# A helical minibinder against a molybdopterin synthase sulfur carrier subunit

The surface covered by this binder runs across several strands of the target and out onto neighbouring loops, mixing hydrophobic side chains with positively charged ones. The target is the molybdopterin synthase sulfur carrier subunit from an unclassified member of the Bacillota, and the binder is a 71-residue minibinder. All structures here came from models, and the effects on binding were predicted by scoring those modelled interfaces, not measured.

Target sequence: MVKVKVKVVANICDLVAGGADQEISMPADSTLADLLQKLIADSGEKFRHRIFSEDSQESDVVRKDIRLLINGRDYIFVEGLDSLLEDGDRVSIMPLMGGG

Starting binder sequence: SEKEIEKKIIEMINQFQIIPNLLPRIIAGISNPGSPSEKEREEIINQIDILADLFEALEPLFKEFLKLAFQ

Predicted structure:
């Protein structure tokens, strides 16, 4: 098991079960995608729709107004949604503030 | 190589551009405190922690860039 600290900022924190700053235990070899699916299972579809695109194509595409950070690094420069999580990792979910 | 350097510059720019999303809210929170609620205080601290993570990630990016640029 690995322990991941999850931080959620701004209006997203109203959609997440467990609060804006929580620690989640994940199986070894879990990915960022696995963590997001666990958060969706715990929090419901409003959270899913806030994070993932609503396009009719069913790909799991993170909305362009969302930043996902792993230890402060944008996930797109790690391995994207396939990024492996390690014990003590800090995952942050934040919106683009001020629109785009 | 020049392509590796360019990729690292792009990553640094992307990381730097996240700061404008956090910093103004943090500054507003600490500059105009009436008596912030415990929830408001926790939100400010949470955003500062994320900002600290951003700077922590930037340091090795700068070091790697310097290493690539002067090889």
């Amino acid at each position: 098991m690995v322990k991941v600290k999850v931080k959620v900022v701004a209006n997203i924190c109203d959609l997440v079960a467990g609060g804006a700053d929580q620690e989640i235990s994940m199986p070894a070899d879990s990915t960022l995608a696995d963590l997001l699916q666990k958060l969706i299972a715990d929090s419901g579809e409003k959270f899913r729709h806030r994070i993932f695109s609503e396009d009719s194509q069913e790909s799991d595409v993170v909305r362009k107004d969302i930043r996902l950070l792993i230890n402060g690094r944008d996930y797109i420069f790690v391995e994207g949604l396939d990024s492996l999580l390690e014990d003590g990792d800090r995952v942050s979910i934040m919106p683009l503030m001020g629109g785009g | 190589s020049e392509k590796e350097i360019e990729k690292k510059i792009i990553e640094m720019i992307n990381q730097f551009q996240i700061i404008p999303n956090l910093l103004p809210r943090i500054i507003a929170g600490i500059s105009n405190p009436g008596s912030p609620s415990e929830k408001e205080r926790e939100e400010i601290i949470n955003q500062i922690d994320i900002l600290a993570d951003l700077f922590e990630a930037l340091e090795p990016l700068f070091k790697e860039f310097l290493k690539l640029a002067f090889q």

In the starting model, the binder's first helix ran from the target's R73 and F77 past M94 to L96 and M97. Its second helix lay against the target's V9, L69 and S92, with acidic side chains paired to the target's K7 and R90. Each variant was built on the reference, meaning the best design so far, and compared with it. Mutations always refer to the binder.

## The strands and their charged border

The first variant was N21E/L54R/E56W. In the reference, N21 lay against the target's L96 and M97 and hydrogen-bonded to the M97 backbone, L54 rested on the target's L69, and E56 formed a salt bridge with the target's R90. The combination was predicted to diminish binding sharply, and no reliable docked arrangement emerged. It put charges at two largely nonpolar contacts and removed an ion pair, any of which could have been costly.

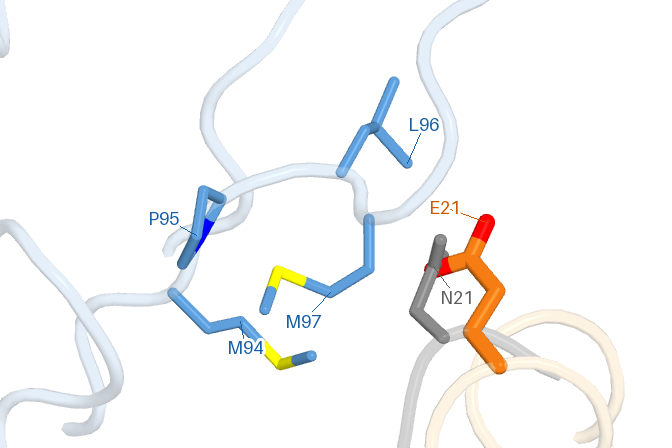
N21E laid onto the earlier design's pose, with the old side chain in gray, the new one in orange and target residues M94, P95, L96 and M97 in blue. Dashes in these pictures mark polar contacts in a single prediction; the text goes by what most predictions agree on, which may be fewer bonds.

I18V/L22Q/I50T changed three hydrophobic residues: I18 and L22 both touched the target's M94, and I50 touched its V9 and S92. Predicted binding was greatly diminished, and the binder could not be placed with confidence. Valine is shorter than isoleucine, while glutamine and threonine are polar, so together they probably covered the target's hydrophobic patch less well.

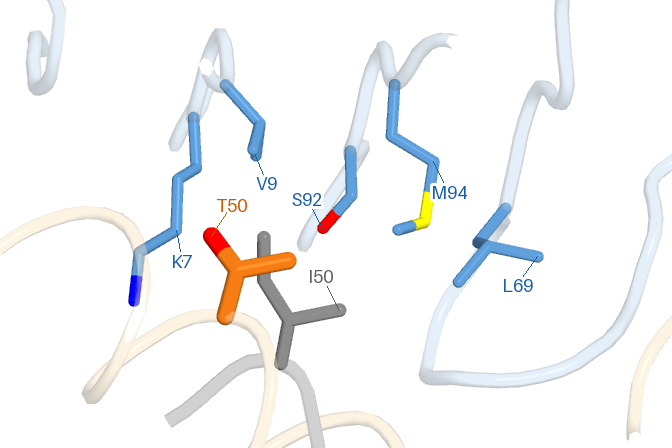
I50T, shown with target residues K7, V9, L69, S92 and M94.

E11L/D53V/E56N replaced three acids. E11 had paired with the target's R73 and leaned on F77, while D53 and E56 had both paired with the target's R90. This variant was also predicted to diminish binding steeply, with its position on the target left uncertain. The likely reason is that both arginines lost their opposite charges at once.

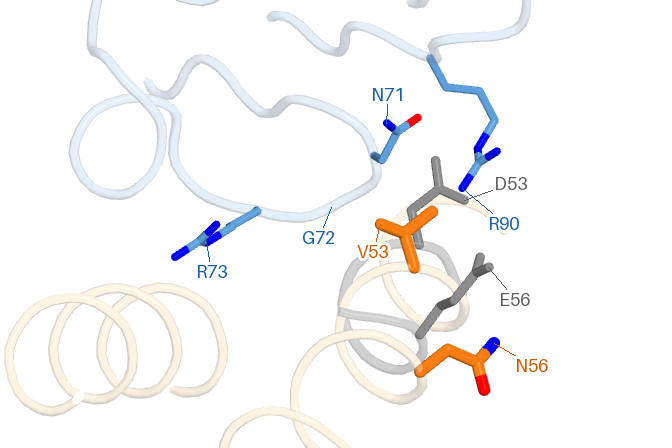
D53V and E56N laid onto the earlier design's pose, near target residues N71, G72, R73 and R90.

E11L/D49H/L54T altered the same partner of R73, along with D49, which formed a salt bridge with the target's K7, and L54, the neighbour of L69. The set was predicted to diminish binding. L11 touched the target's I76 and F77, and the binder's Q15 and L61 also reached F77. However, H49 only grazed K7, and T54 only grazed L69 and G72. The new contacts apparently did not make up for the lost salt bridges and the looser fit at position 54.

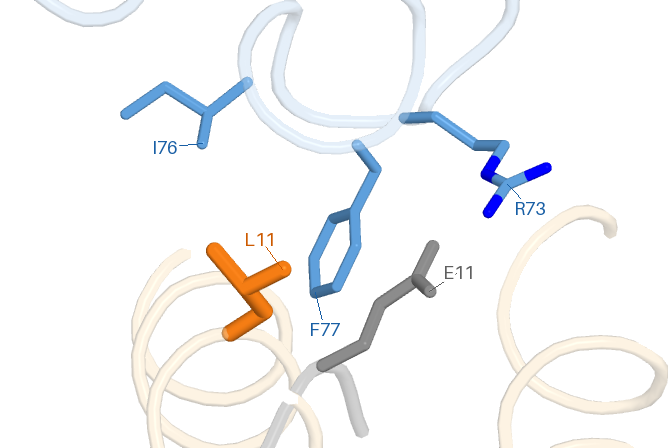
E11L beside target residues R73, I76 and F77.

L54G tested the contact with the target's L69 by itself. It was predicted to diminish binding, and the model gave no dependable placement. Glycine has no side chain to cover L69 and also tends to destabilize helices, so either effect could be responsible.

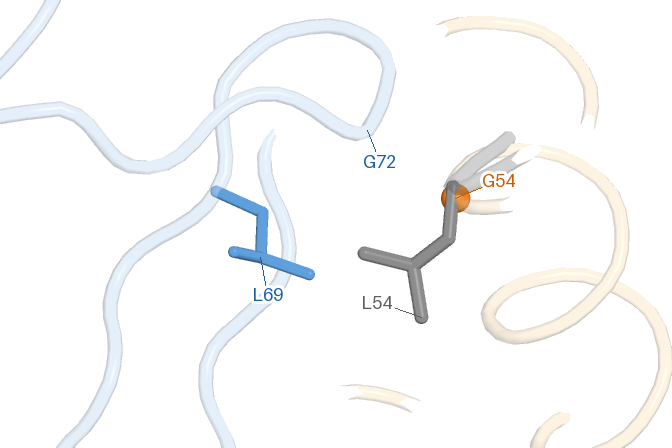
L54G with target residues L69 and G72.

I50W changed only the isoleucine lying over the target's V9 and S92. The prediction was for severely diminished binding, without a trustworthy pose. Tryptophan is hydrophobic but much larger, and its rigid rings may not have fitted between the helix and the target's strands.

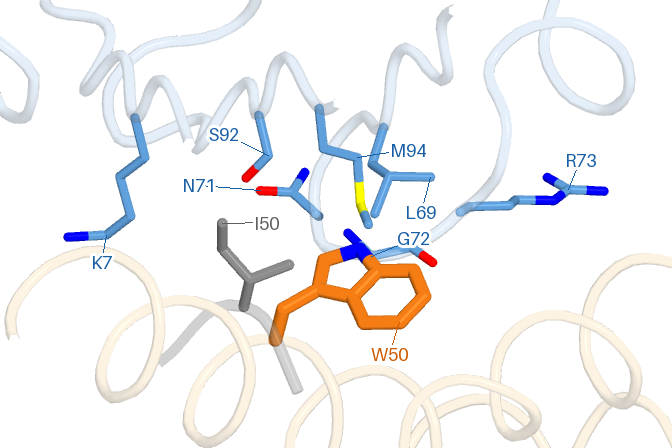
I50W laid onto the earlier design's pose, among target residues K7, L69, N71, G72, R73, S92 and M94.

## The contacts around M97 and V9

In Q15N/N21D/I50M, the original Q15 had hydrogen-bonded to the backbone of the target's G72 and D74, N21 to that of M97, and I50 had covered V9 and S92. These mutations were predicted to diminish binding greatly, and the docking was unresolved. Each looks conservative, yet asparagine has less reach than glutamine, aspartate cannot donate a hydrogen bond as asparagine does, and methionine lacks isoleucine's branched shape. Their separate costs remained unknown.

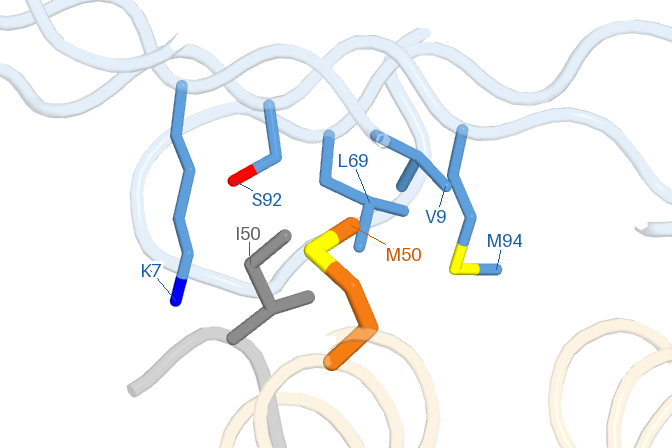
I50M, shown with target residues K7, V9, L69, S92 and M94.

E11L/N21V/N46Q involved the partners of the target's R73 and M97, plus N46, which only brushed the target's K7, V8, V9 and A20. Again the variant was predicted to diminish binding heavily, and no convincing complex formed. Losing both a salt bridge and a hydrogen-bonding side chain could account for that, so little could be learned about position 46.

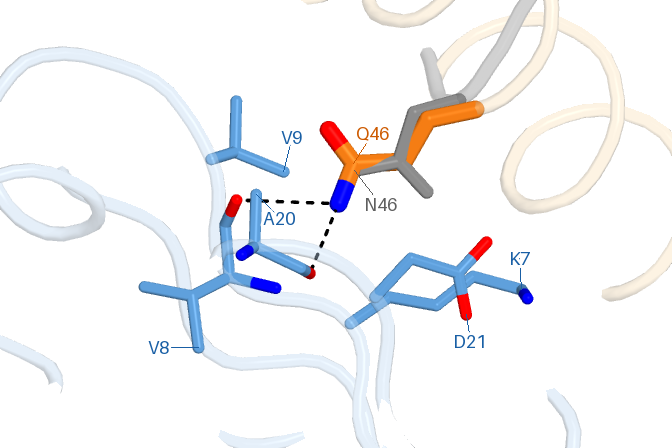
N46Q near target residues K7, V8, V9, A20 and D21.

N21D then came alone, exchanging the amide beside the target's L96 and M97 for an acid of almost identical shape. It was predicted to diminish binding. The binder adopted a different pose, in which its D21 touched the target's N71 and G72 and formed a salt bridge with R90. The neutral amide presumably helped hold the original alignment, and a new ion pair elsewhere was no substitute.

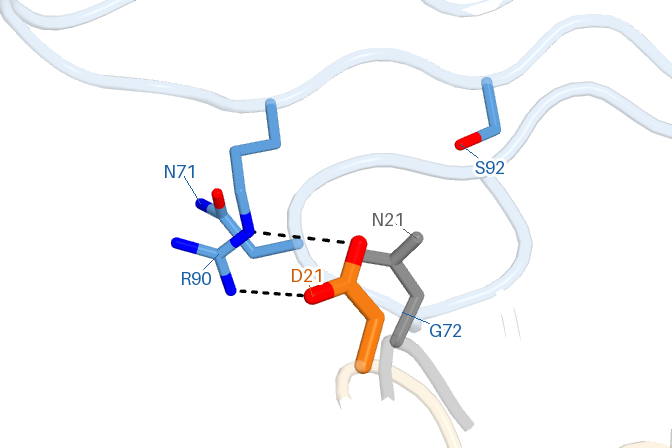
N21D with the old binder laid onto the new pose, near target residues N71, G72, R90 and S92.

P24G/N46L combined a mutation at P24, which had no lasting contact with the target, with one at the lightly engaged N46. The pair was predicted to boost binding greatly and became the reference. L46 settled against the target's K7, V9, A20 and D21, while G24 made no consistent contact. The binder's I18 also reached the target's R67, and D53 gained a salt bridge to the target's K7, although Q15 lost its hydrogen bond to D74. Leucine plausibly filled a spot that asparagine had left loose. Removing a proline may also have relaxed the first helix, and the two effects were not separated.

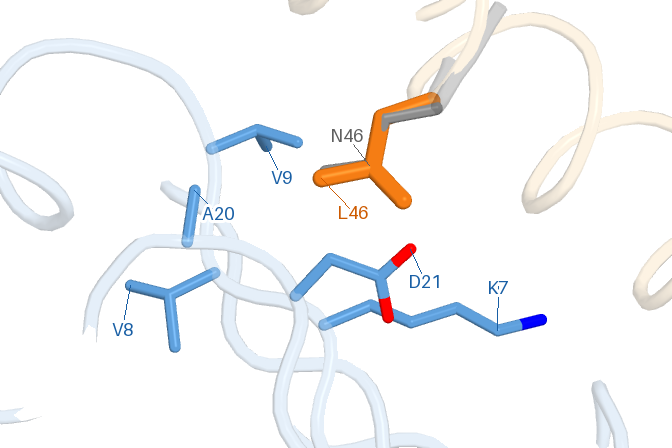
N46L among target residues K7, V8, V9, A20 and D21.

## Around L69 and the first helix

On this new reference, L54E put an acid in place of the leucine against the target's L69. Binding was predicted to be strongly diminished. E54 touched G72 instead, the binder's N21 lost its contact with L96 and its hydrogen bond to M97, and I50 came away from V9. A charged group probably suited this hydrophobic site poorly, with consequences for both helices.

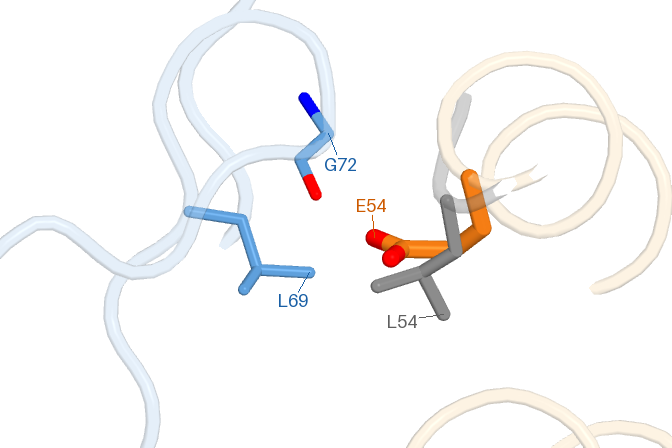
L54E with target residues L69 and G72.

Q17L/R25N changed Q17, which just reached the target's L96, and R25, which lay along M97 and hydrogen-bonded to the P95 backbone. The result was a large predicted drop in binding. L17 found no steady partner, N25 scarcely met M97, and I50 lost contact with V9. Asparagine may have been too short to reach the P95 backbone, though Q17L could have contributed too.

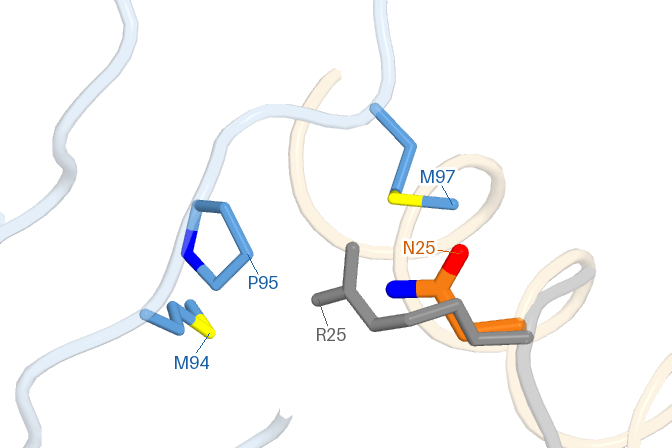
R25N beside target residues M94, P95 and M97.

I18L/D53E made two small chemical changes, at I18 against the target's R67 and at D53 between its K7 and R90. This was predicted to diminish binding. Both new residues kept those partners, but the binder's D49 lost its salt bridge to K7, I50 left V9 and A57 left R73. Altered branching or a longer acid may have nudged the helices enough to loosen neighbouring contacts.

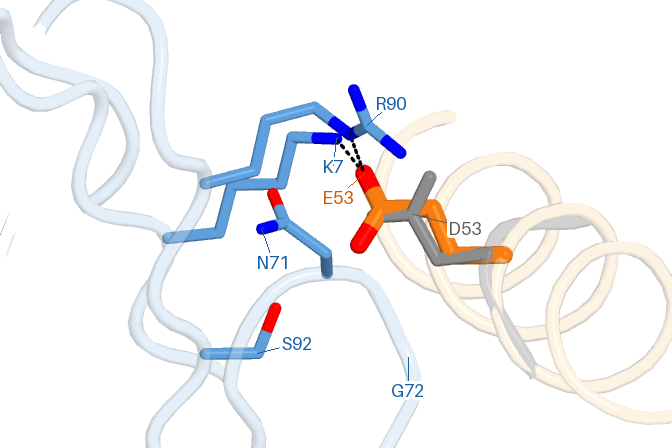
D53E with target residues K7, N71, G72, R90 and S92.

L54F offered the target's L69 an aromatic ring in place of leucine. The mutation was predicted to diminish binding substantially. F54 made only a glancing contact with G72, and I18 no longer touched R67. Since smaller, charged and larger replacements had all fared worse, this site seemed to depend on leucine's shape as well as its hydrophobicity.

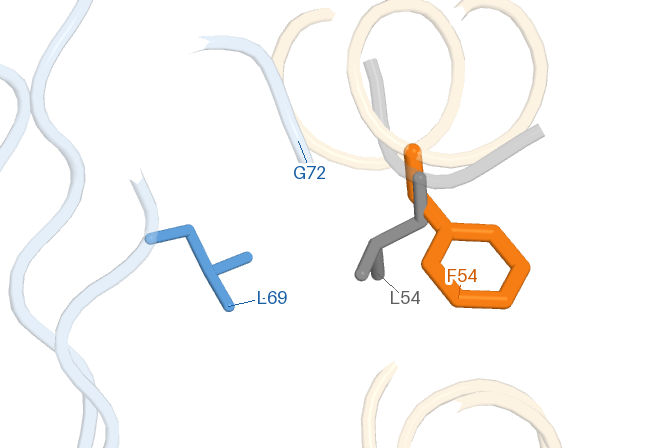
L54F with target residues L69 and G72.

## The ends of the interface

N21K/Q47V replaced the asparagine bonded to the target's M97 backbone and a glutamine resting on the target's V9. Predicted binding was diminished. K21 still touched L96 and M97 but lacked the hydrogen bond, and V47 hardly reached V9. The binder's R25 and E43 also lost their hydrogen bonds to the backbone of P95 and A10, respectively. Both ends of these helix contacts appeared to loosen, though neither mutation could be singled out.

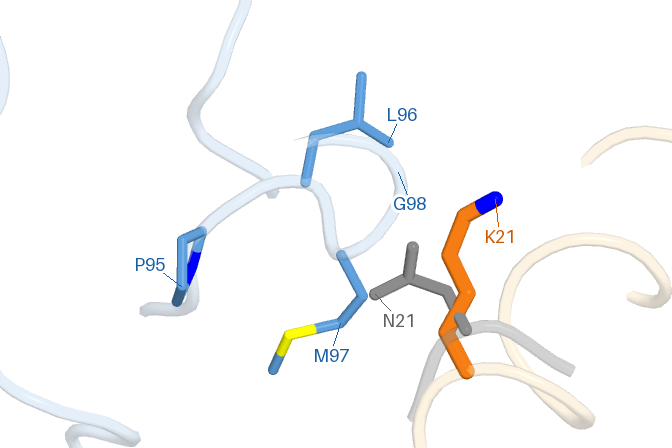
N21K near target residues P95, L96, M97 and G98.

K7R lengthened the binder's own K7, which lay against the target's F77. It was predicted to leave binding essentially unchanged and was not kept. R7 touched F77 only lightly, suggesting that this peripheral contact contributed little.

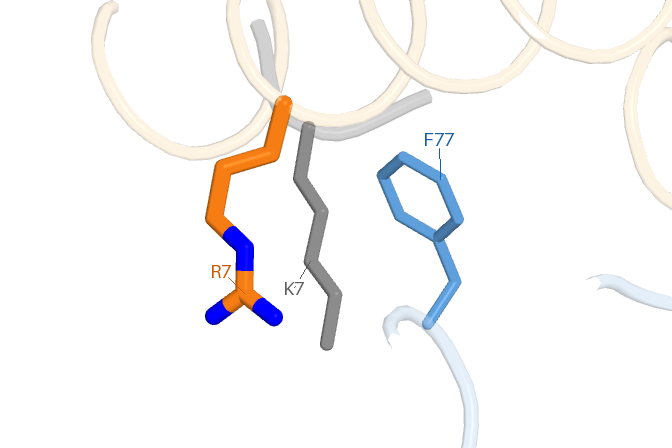
The binder's K7R mutation beside target residue F77.

R25Q put a neutral amide in place of the arginine that met the target's P95 backbone and M97. This single mutation was predicted to boost binding and was carried into the reference. Q25 preserved both interactions, so the contacts alone did not explain the gain. Glutamine may have done the same job with less flexibility and without adding positive charge to a basic surface. Its extra length over asparagine would also fit the earlier Q17L/R25N result.

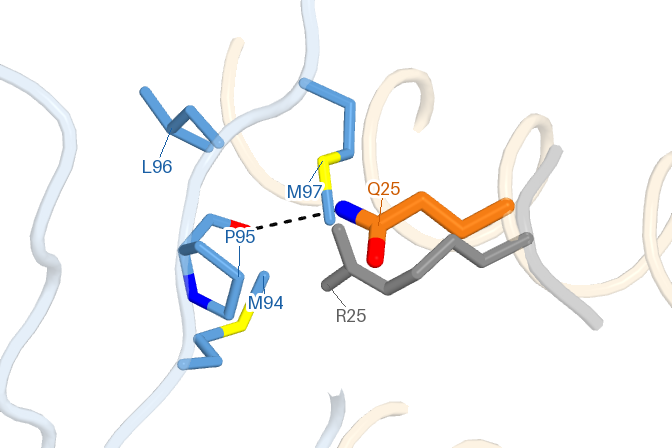
R25Q with target residues M94, P95, L96 and M97.

P33A/E43N/L61I changed two residues with no persistent target contact, P33 and L61, together with E43, which touched the target's V9 and hydrogen-bonded to the A10 backbone. The combination was predicted to boost binding and became the reference. N43 kept the hydrogen bond but not the V9 contact, and A33 remained off the interface. I61 now lay against the target's R73, and the binder's E64 gained a salt bridge to the same arginine. Fuller engagement of R73 is a plausible explanation, although no one mutation could take the credit.

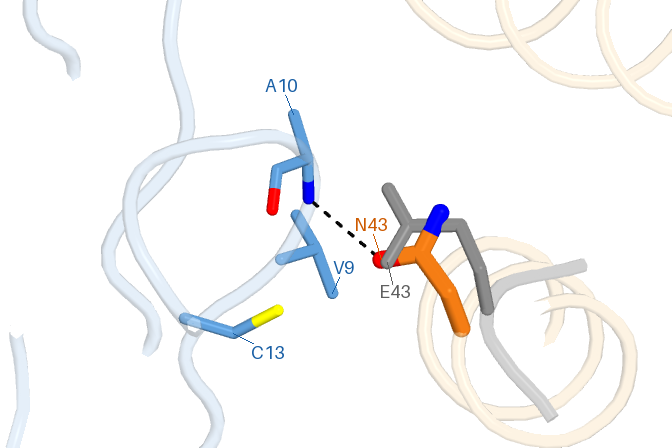
E43N near target residues V9, A10 and C13.

## The whole interface

The best design carried P24G/R25Q/P33A/E43N/N46L/L61I. It was predicted to bind far better than the starting binder, and its interface was modelled with confidence.

Final binder sequence: SEKEIEKKIIEMINQFQIIPNLLGQIIAGISNAGSPSEKERENIILQIDILADLFEALEPIFKEFLKLAFQ

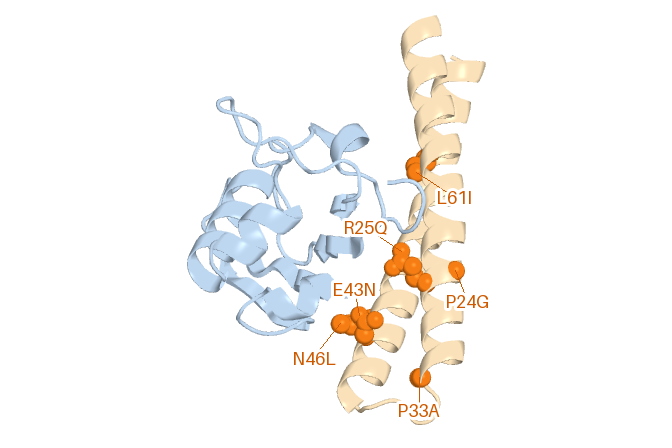
The final complex, with the target in pale blue, the binder in pale orange and side chains that differ from the start as orange spheres.

The predictions favor medium-sized aliphatic side chains along the binder's second helix: L46 against the target's K7, V9 and A20, I50 over V9 and S92, and L54 on L69. They also support keeping the binder's I18 and L22 on M94, though those were changed only in combinations. Beside the target's P95 to M97 stretch, they favor neutral amides that hydrogen-bond to the backbone, with asparagine at binder position 21 and glutamine at 25. The binder's N43 makes a similar bond to A10.

Around this core, the favored designs meet the target's positive charges with acids: D53 for K7 and R90, E56 for R90, and E11 and E64 for R73. The predictions argue against removing several of those acids together, placing aromatic rings at binder positions 50 or 54, shrinking the side chain at 54, or introducing charge at 21 or 54.